Engineer: What surface of the target does this nanobody cover?

Analyst: The target is a DUF3137 domain-containing protein, and the modelled site spans several strands, their neighboring loops, a short helical stretch and the C-terminal tail. The structures and the effects of each substitution are all computed, not measured.

Engineer: The target sequence is: MVEPKNYRIKSFVRERDFLANNFKNSYGYYLLDKPLYKEEIILHLSVDKEDNFVSINVNYANGTVFASFHNPDDRGNNNLYKKVVKAYNKLMSNMKDIFEEIEDENY

The starting nanobody is: EVQLVESGGGLVQPGGSLTLSCAASGFTVSFGQMAWYRQAPGKKRELVAGVAMNGGKRYMDSVKGRFTISRDNAKNSVYLQMNSLRAEDTAVYYCAAYVYFPGGRLIKYWGQGTLVTVSS

Numbering runs sequentially along each chain, with no antibody scheme. Each variant is made from the best design so far, the incumbent, and compared with it. What does M53L do in the binder's CDR2?

Analyst: The modelled interface is about the same. Leucine is a branched, less flexible hydrophobe than methionine, but neither design has a reliable placement on the target, so there are no contacts to compare.

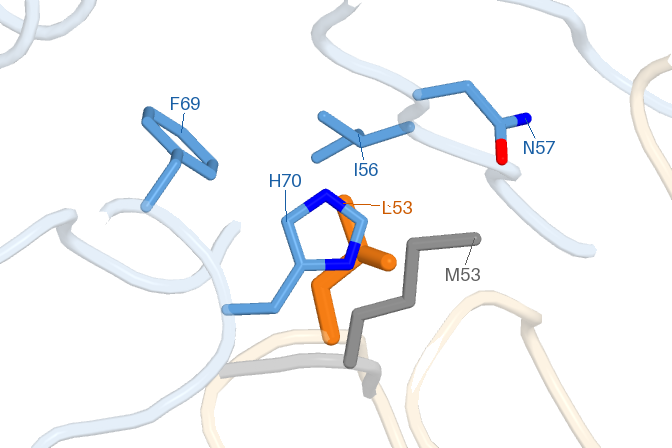
M53L, with the old side chain gray, the new one orange, and target Ile56, Asn57, Phe69 and His70 blue. In every panel, a dashed line is a polar contact in that particular model; some don't hold up in repeat predictions, and the text doesn't count them.

Engineer: And N54Y, next door?

Analyst: It makes no appreciable difference. With a large aromatic ring in place of a small amide, the binder's position remains uncertain.

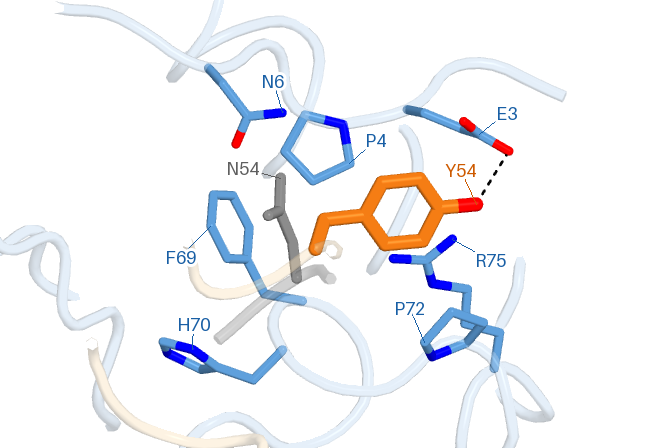
N54Y with target Pro4, Asn6, Phe69 and His70.

Engineer: What about Y100Q, in CDR3?

Analyst: The modelled interface deteriorates. Glutamine can still hydrogen bond but has no ring, which suggests the ring is useful, though no dependable contacts show why.

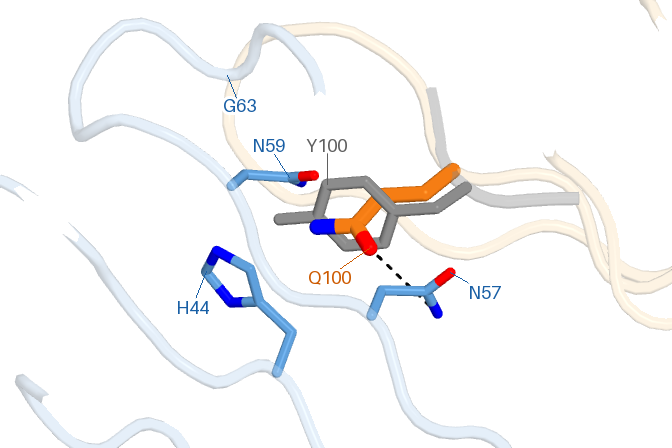
Y100Q with target His44, Asn57, Asn59 and Gly63.

Engineer: How does K57T/R58K fare in CDR2?

Analyst: This pair worsens the modelled interface. It removes one positive charge and trades a guanidinium group for an amine. Without a settled pose, I cannot say which matters.

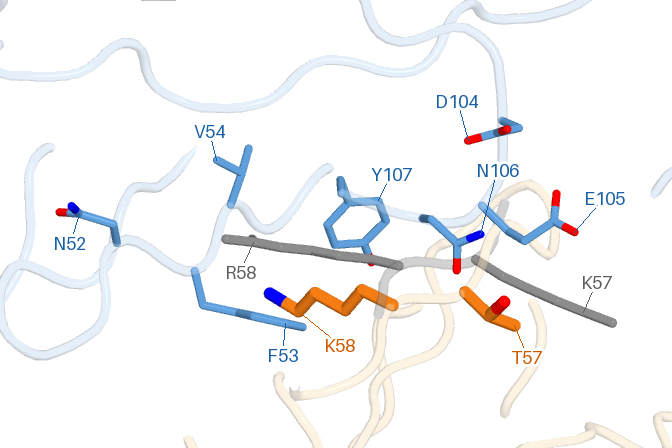
K57T/R58K with target Asn52, Glu105, Asn106 and Tyr107.

Engineer: And R58K/Y100W?

Analyst: The modelled interface holds level. Both substitutions preserve the side chain's character, one positive and one aromatic, and the binder's placement is still unresolved.

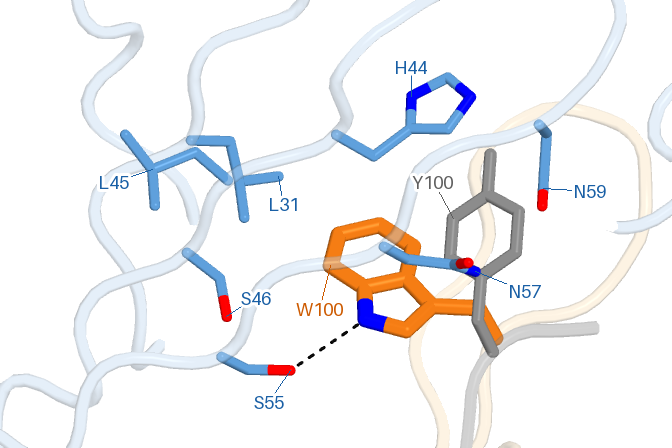
Y100W with target Leu31, His44, Ser46 and Asn57.

Engineer: What happens with G56E/Y100T?

Analyst: The modelled interface deteriorates. CDR2 trades a flexible glycine for an acid, while CDR3 loses its ring at position 100. That echoes Y100Q, but either substitution could be responsible.

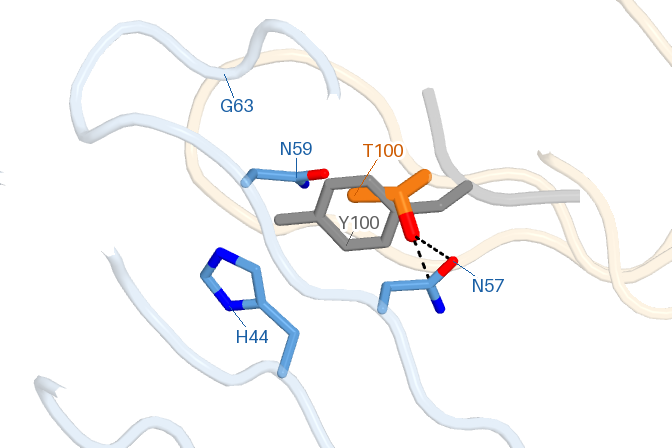
Y100T with target His44, Asn57, Asn59 and Gly63.

Engineer: What about Y59R/L106I?

Analyst: Little changes. CDR2 gains a positive charge and a CDR3 hydrophobe branches differently, without giving the binder a convincing position on the target.

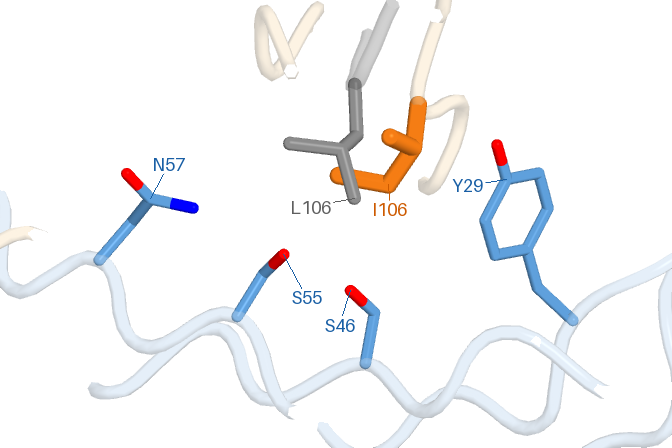
L106I with target Tyr29, Ser46, Ser55 and Asn57.

Engineer: And R58Y?

Analyst: The modelled interface neither improves nor deteriorates. This poorly placed binder shows no clear preference between a charge and a ring at that CDR2 position.

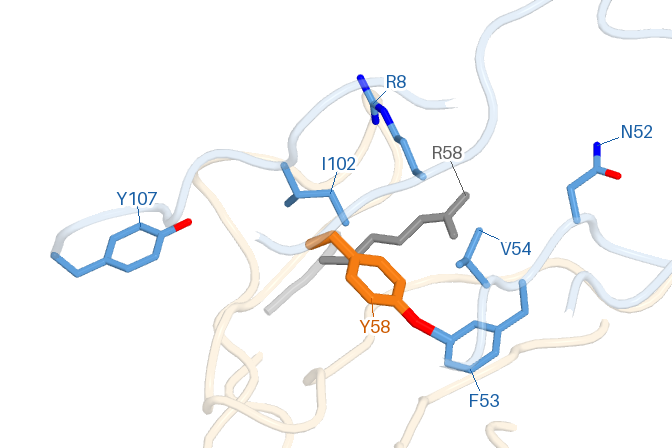
R58Y with target Arg8, Asn52, Val54 and Tyr107.

Engineer: How about K57E/Y100K?

Analyst: The modelled interface gets worse, so the starting design remains the incumbent. A CDR2 charge is reversed and a CDR3 ring becomes a flexible cation. No trustworthy contacts separate their effects, but every variant lacking an aromatic at binder position 100 has lost ground.

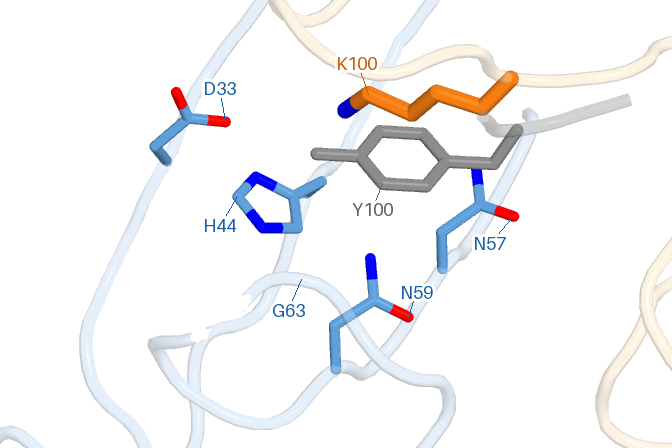
Y100K with target Asp33, His44, Asn57 and Asn59.

Engineer: What does A52Q/P102L do?

Analyst: The modelled interface improves, and this variant becomes the incumbent. The binder now has a credible pose. Its Gln52, in CDR2, hydrogen bonds to the backbone of target Tyr7 and Val54, which alanine's methyl group cannot do. Its Leu102, in CDR3, rests against target Gly63, and removing proline may also free the loop to adjust. Either substitution, or both, could account for the gain.

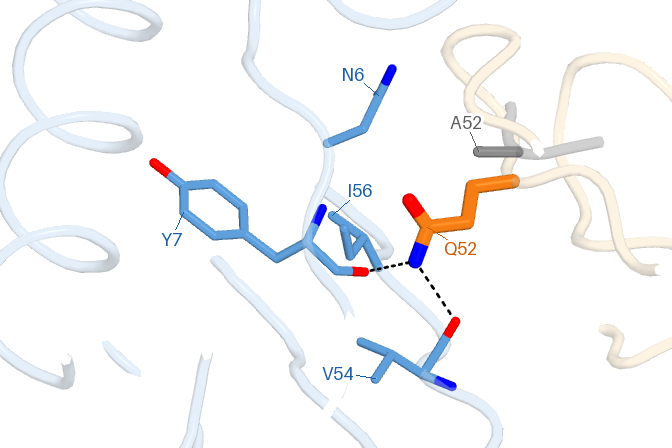
A52Q with target Asn6, Tyr7, Val54 and Ile56.

Engineer: And M53L on this background?

Analyst: Here the modelled interface deteriorates. Binder Met53 lies against target Ile56, Phe69 and His70, whereas leucine meets Ile56, Asn57 and His70. Binder Gln52 also loses its hydrogen bond to the backbone of target Val54, so leucine's shape may unsettle its neighbor. Methionine stays.

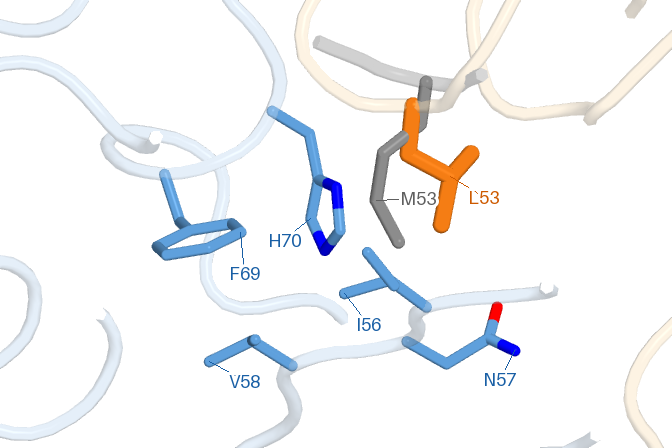
M53L with target Ile56, Asn57, Phe69 and His70.

Engineer: What about Q33Y/K57R?

Analyst: The modelled interface deteriorates sharply. In the incumbent, CDR1's Gln33 fits against target Phe53, Ser55 and Ile56 and hydrogen bonds to that isoleucine's backbone, while the backbone of binder Lys57 bonds to target Asp104. The variant has no reliable placement at all. Tyrosine may be too bulky against that strand, though the arginine could share the blame.

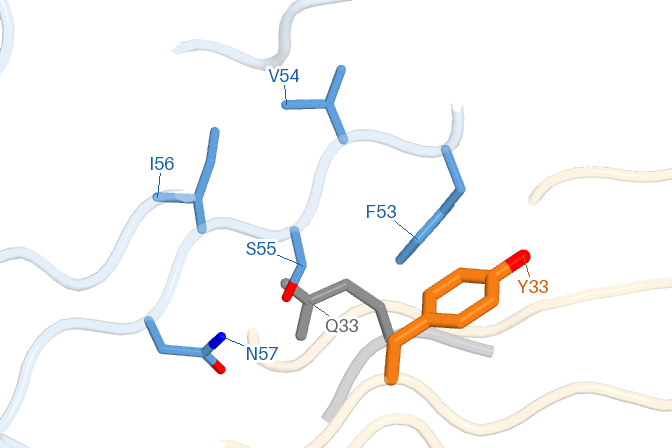
Q33Y with target Phe53, Ser55, Ile56 and Asn57.

Engineer: And Q33N/G55R?

Analyst: This pair improves the modelled interface and is carried forward. The binder's shorter Asn33 keeps the backbone bond to target Ile56 and the packing against Phe53 and Ser55. It stops packing against Ile56 but adds a hydrogen bond to target Asn57. Where glycine had no steady partner, binder Arg55 forms a salt bridge with target Glu3 and bonds to the backbone of Pro4, although it sits near the target's similarly charged Arg75.

Nearby, binder Gln52 gains packing against target Asn6 and Ile56. Binder Met53 leaves target His70, and binder Asn54 loses its bonds to target Pro4 and Asn6. With so much rearranged, neither substitution can take sole credit.

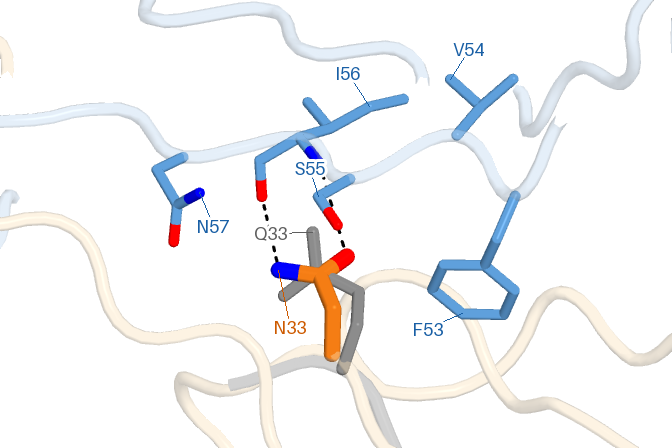
Q33N with target Phe53, Ser55, Ile56 and Asn57.

Engineer: What happens with M53I/R55G?

Analyst: The modelled interface is essentially unchanged, so the incumbent stands. Binder Ile53 keeps target Ile56 and Phe69 and exchanges Asn6 for Asn57 and His70. Binder Gly55 gives up the arginine's bonds and only grazes target Asn6, while binder Asn54 picks up contacts with target Pro4, Lys5 and Asn6. Binder Gln52 loses target Asn6 and Tyr7, and binder Lys108 loses its salt bridge to target Asp51. The gains may offset the losses, and the bridge to target Glu3 appears dispensable.

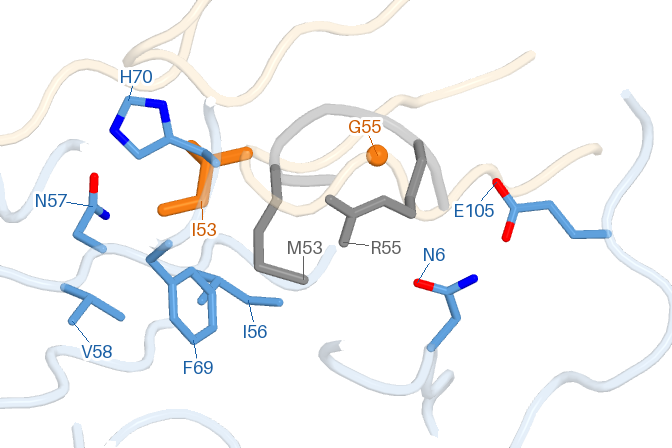
M53I/R55G with target Asn6, Ile56, Phe69 and His70.

Engineer: How does G56N fare?

Analyst: The modelled interface improves, making this the incumbent. Binder Gly56 only brushes target Asn6, whereas asparagine hydrogen bonds to the backbone of target Tyr7. Binder Gln52 releases target Tyr7 and Asn6 and settles against Val54. Binder Met53 regains target His70, and binder Arg58 gains a bond to the backbone of target Asp51, though binder Lys108 loses its bridge to that aspartate. The added amide seems to take over one of Gln52's jobs, perhaps letting CDR2 sit better as a whole.

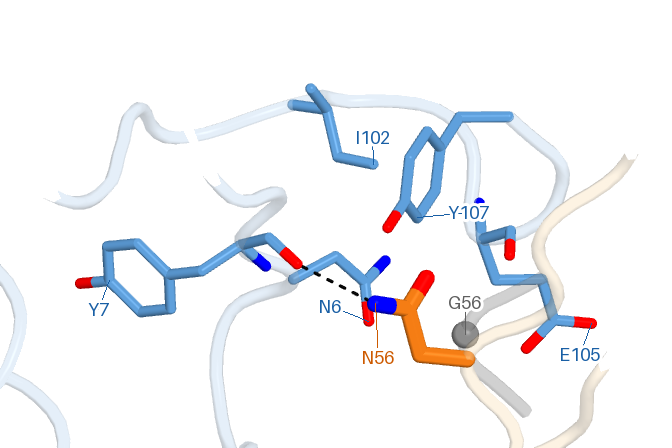
G56N with target Asn6, Tyr7, Glu105 and Tyr107.

Engineer: And M53I by itself?

Analyst: It leaves the modelled interface about where it was. Both side chains lie against target Ile56, with methionine also reaching His70 and isoleucine reaching Phe69. These look like equivalent ways to cover a largely hydrophobic patch, and methionine is retained.

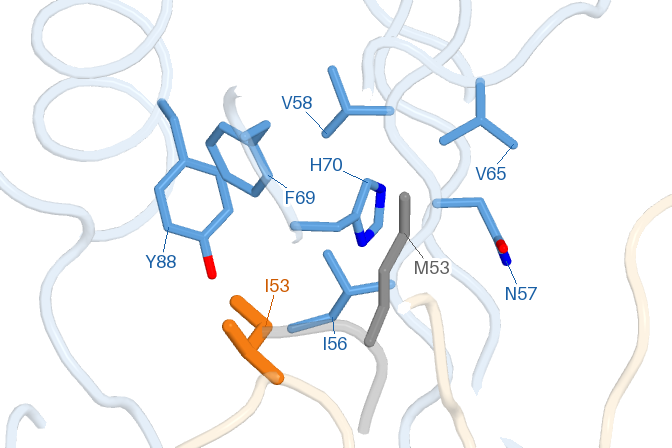
M53I with target Ile56, Val65, Phe69 and His70.

Engineer: What about A35I/M53Y?

Analyst: The modelled interface becomes far worse, and the contacts do not explain it. Binder Ile35, in CDR1, touches target Phe53 as alanine does, and binder Asn33 gains contact with that ring. Binder Tyr53 keeps target Ile56 and His70 and adds Pro4 and Phe69. Both substitutions add bulk, so crowding is possible, but more contact evidently need not mean a better fit.

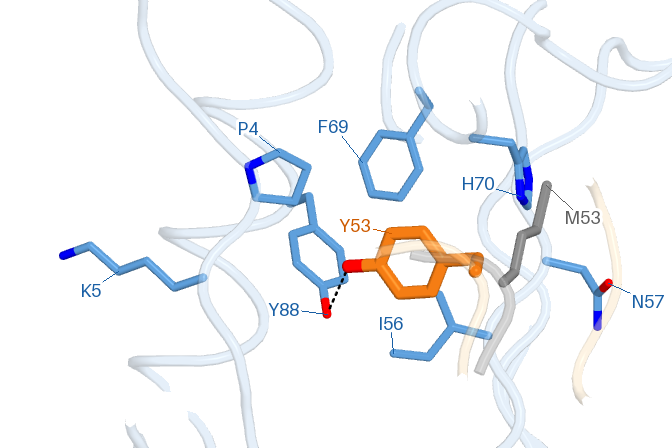
M53Y with target Pro4, Ile56, Phe69 and His70.

Engineer: What does K57T/R58K do to this incumbent?

Analyst: The modelled interface deteriorates. Binder Lys57 pairs backbone to backbone with target Glu105 and Tyr107 and leans on Asn106. Threonine bonds to Glu105 and Asn106 but loses the Tyr107 pairing. Binder Arg58 bonds to the backbone of target Asp51 and Asn52 and lies against Tyr107, whereas lysine merely skims Asn52 and Tyr107. Binder Asn33 gains contact with target Phe53, apparently too little to offset the losses at one or both positions.

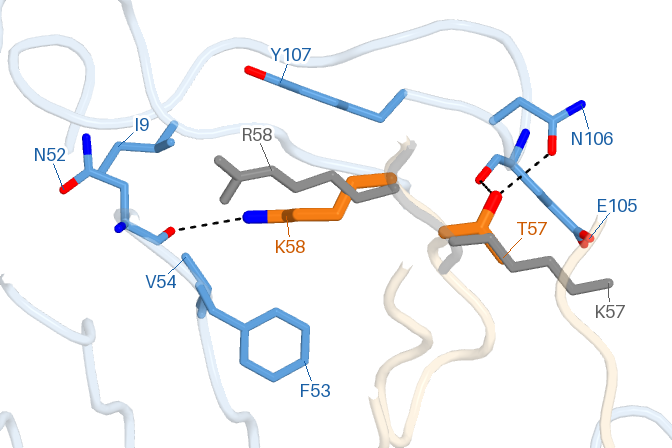
K57T/R58K with target Asn52, Glu105, Asn106 and Tyr107.

Engineer: And R55G/R58K?

Analyst: This variant also worsens the modelled interface. Binder Arg55 now only grazes target His70 and Glu105, so glycine gives up little direct contact. Binder Lys58 still rests on target Tyr107 but lacks the backbone bonds to Asp51 and Asn52, and binder Asn56 loses its bond to target Tyr7. Arginine's broad hydrogen-bonding group may matter at position 58 once the binder is seated, although R58K never appears alone and glycine could loosen the loop.

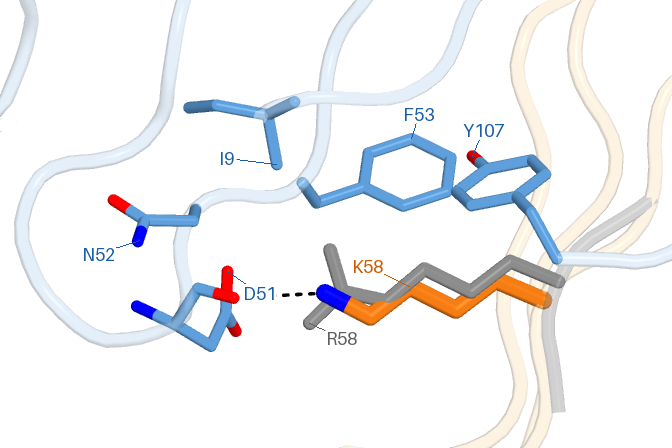
R58K with target Asp51, Asn52, Phe53 and Tyr107.

Engineer: Which design is best overall?

Analyst: The one carrying Q33N/A52Q/G55R/G56N/P102L. Its modelled interface is far better than the starting design's, though the prediction is only moderately confident. Its sequence is: EVQLVESGGGLVQPGGSLTLSCAASGFTVSFGNMAWYRQAPGKKRELVAGVQMNRNKRYMDSVKGRFTISRDNAKNSVYLQMNSLRAEDTAVYYCAAYVYFLGGRLIKYWGQGTLVTVSS

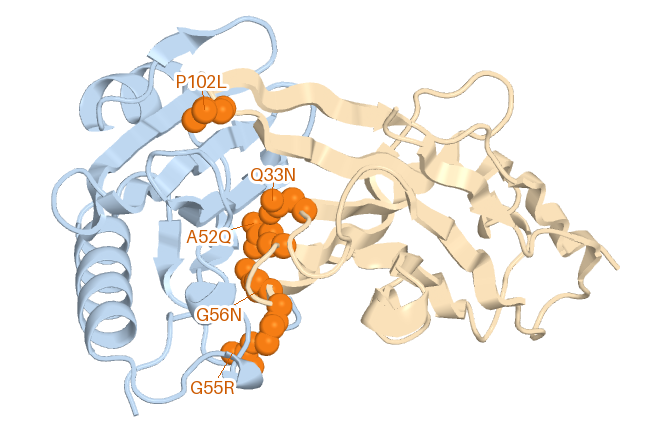
The whole final complex, with the target pale blue, the binder pale orange and side chains that differ from the start as orange spheres.

Engineer: So what does this target want from a binder?

Analyst: The predictions favor polar side chains that reach its exposed backbone. Binder Asn33, Gln52 and Asn56 offer amides to target Ile56, Val54 and Tyr7 respectively, with only Asn56's benefit shown in isolation. Binder Arg58 bonds to the backbone of target Asp51 and Asn52, while the main chain of binder Lys57 pairs with the target's tail.

Hydrophobic and aromatic packing surrounds those bonds. Methionine or isoleucine suits binder position 53, against target Ile56, and an aromatic suits position 100, where tyrosine meets target His44 and Asn57. Binder Phe31 covers target Val65, Ala67 and His70, binder Ala35, Leu47 and Tyr98 gather around target Phe53, and binder Leu102 and Leu106 touch target Asn62 and Tyr29 respectively. Binder Tyr37 engages target Asp51, and binder Tyr98 and Lys108 engage Asp48. Many of these supporting positions are never varied, so their importance is inferred from contacts alone.

The predictions disfavor losing the ring at binder position 100 and placing leucine at 53 in the seated binder. With less certainty, because the substitutions come in pairs, they also argue against bulky residues at 33 and 35, tyrosine at 53, and replacing Lys57 or Arg58 once their hydrogen bonds are in place.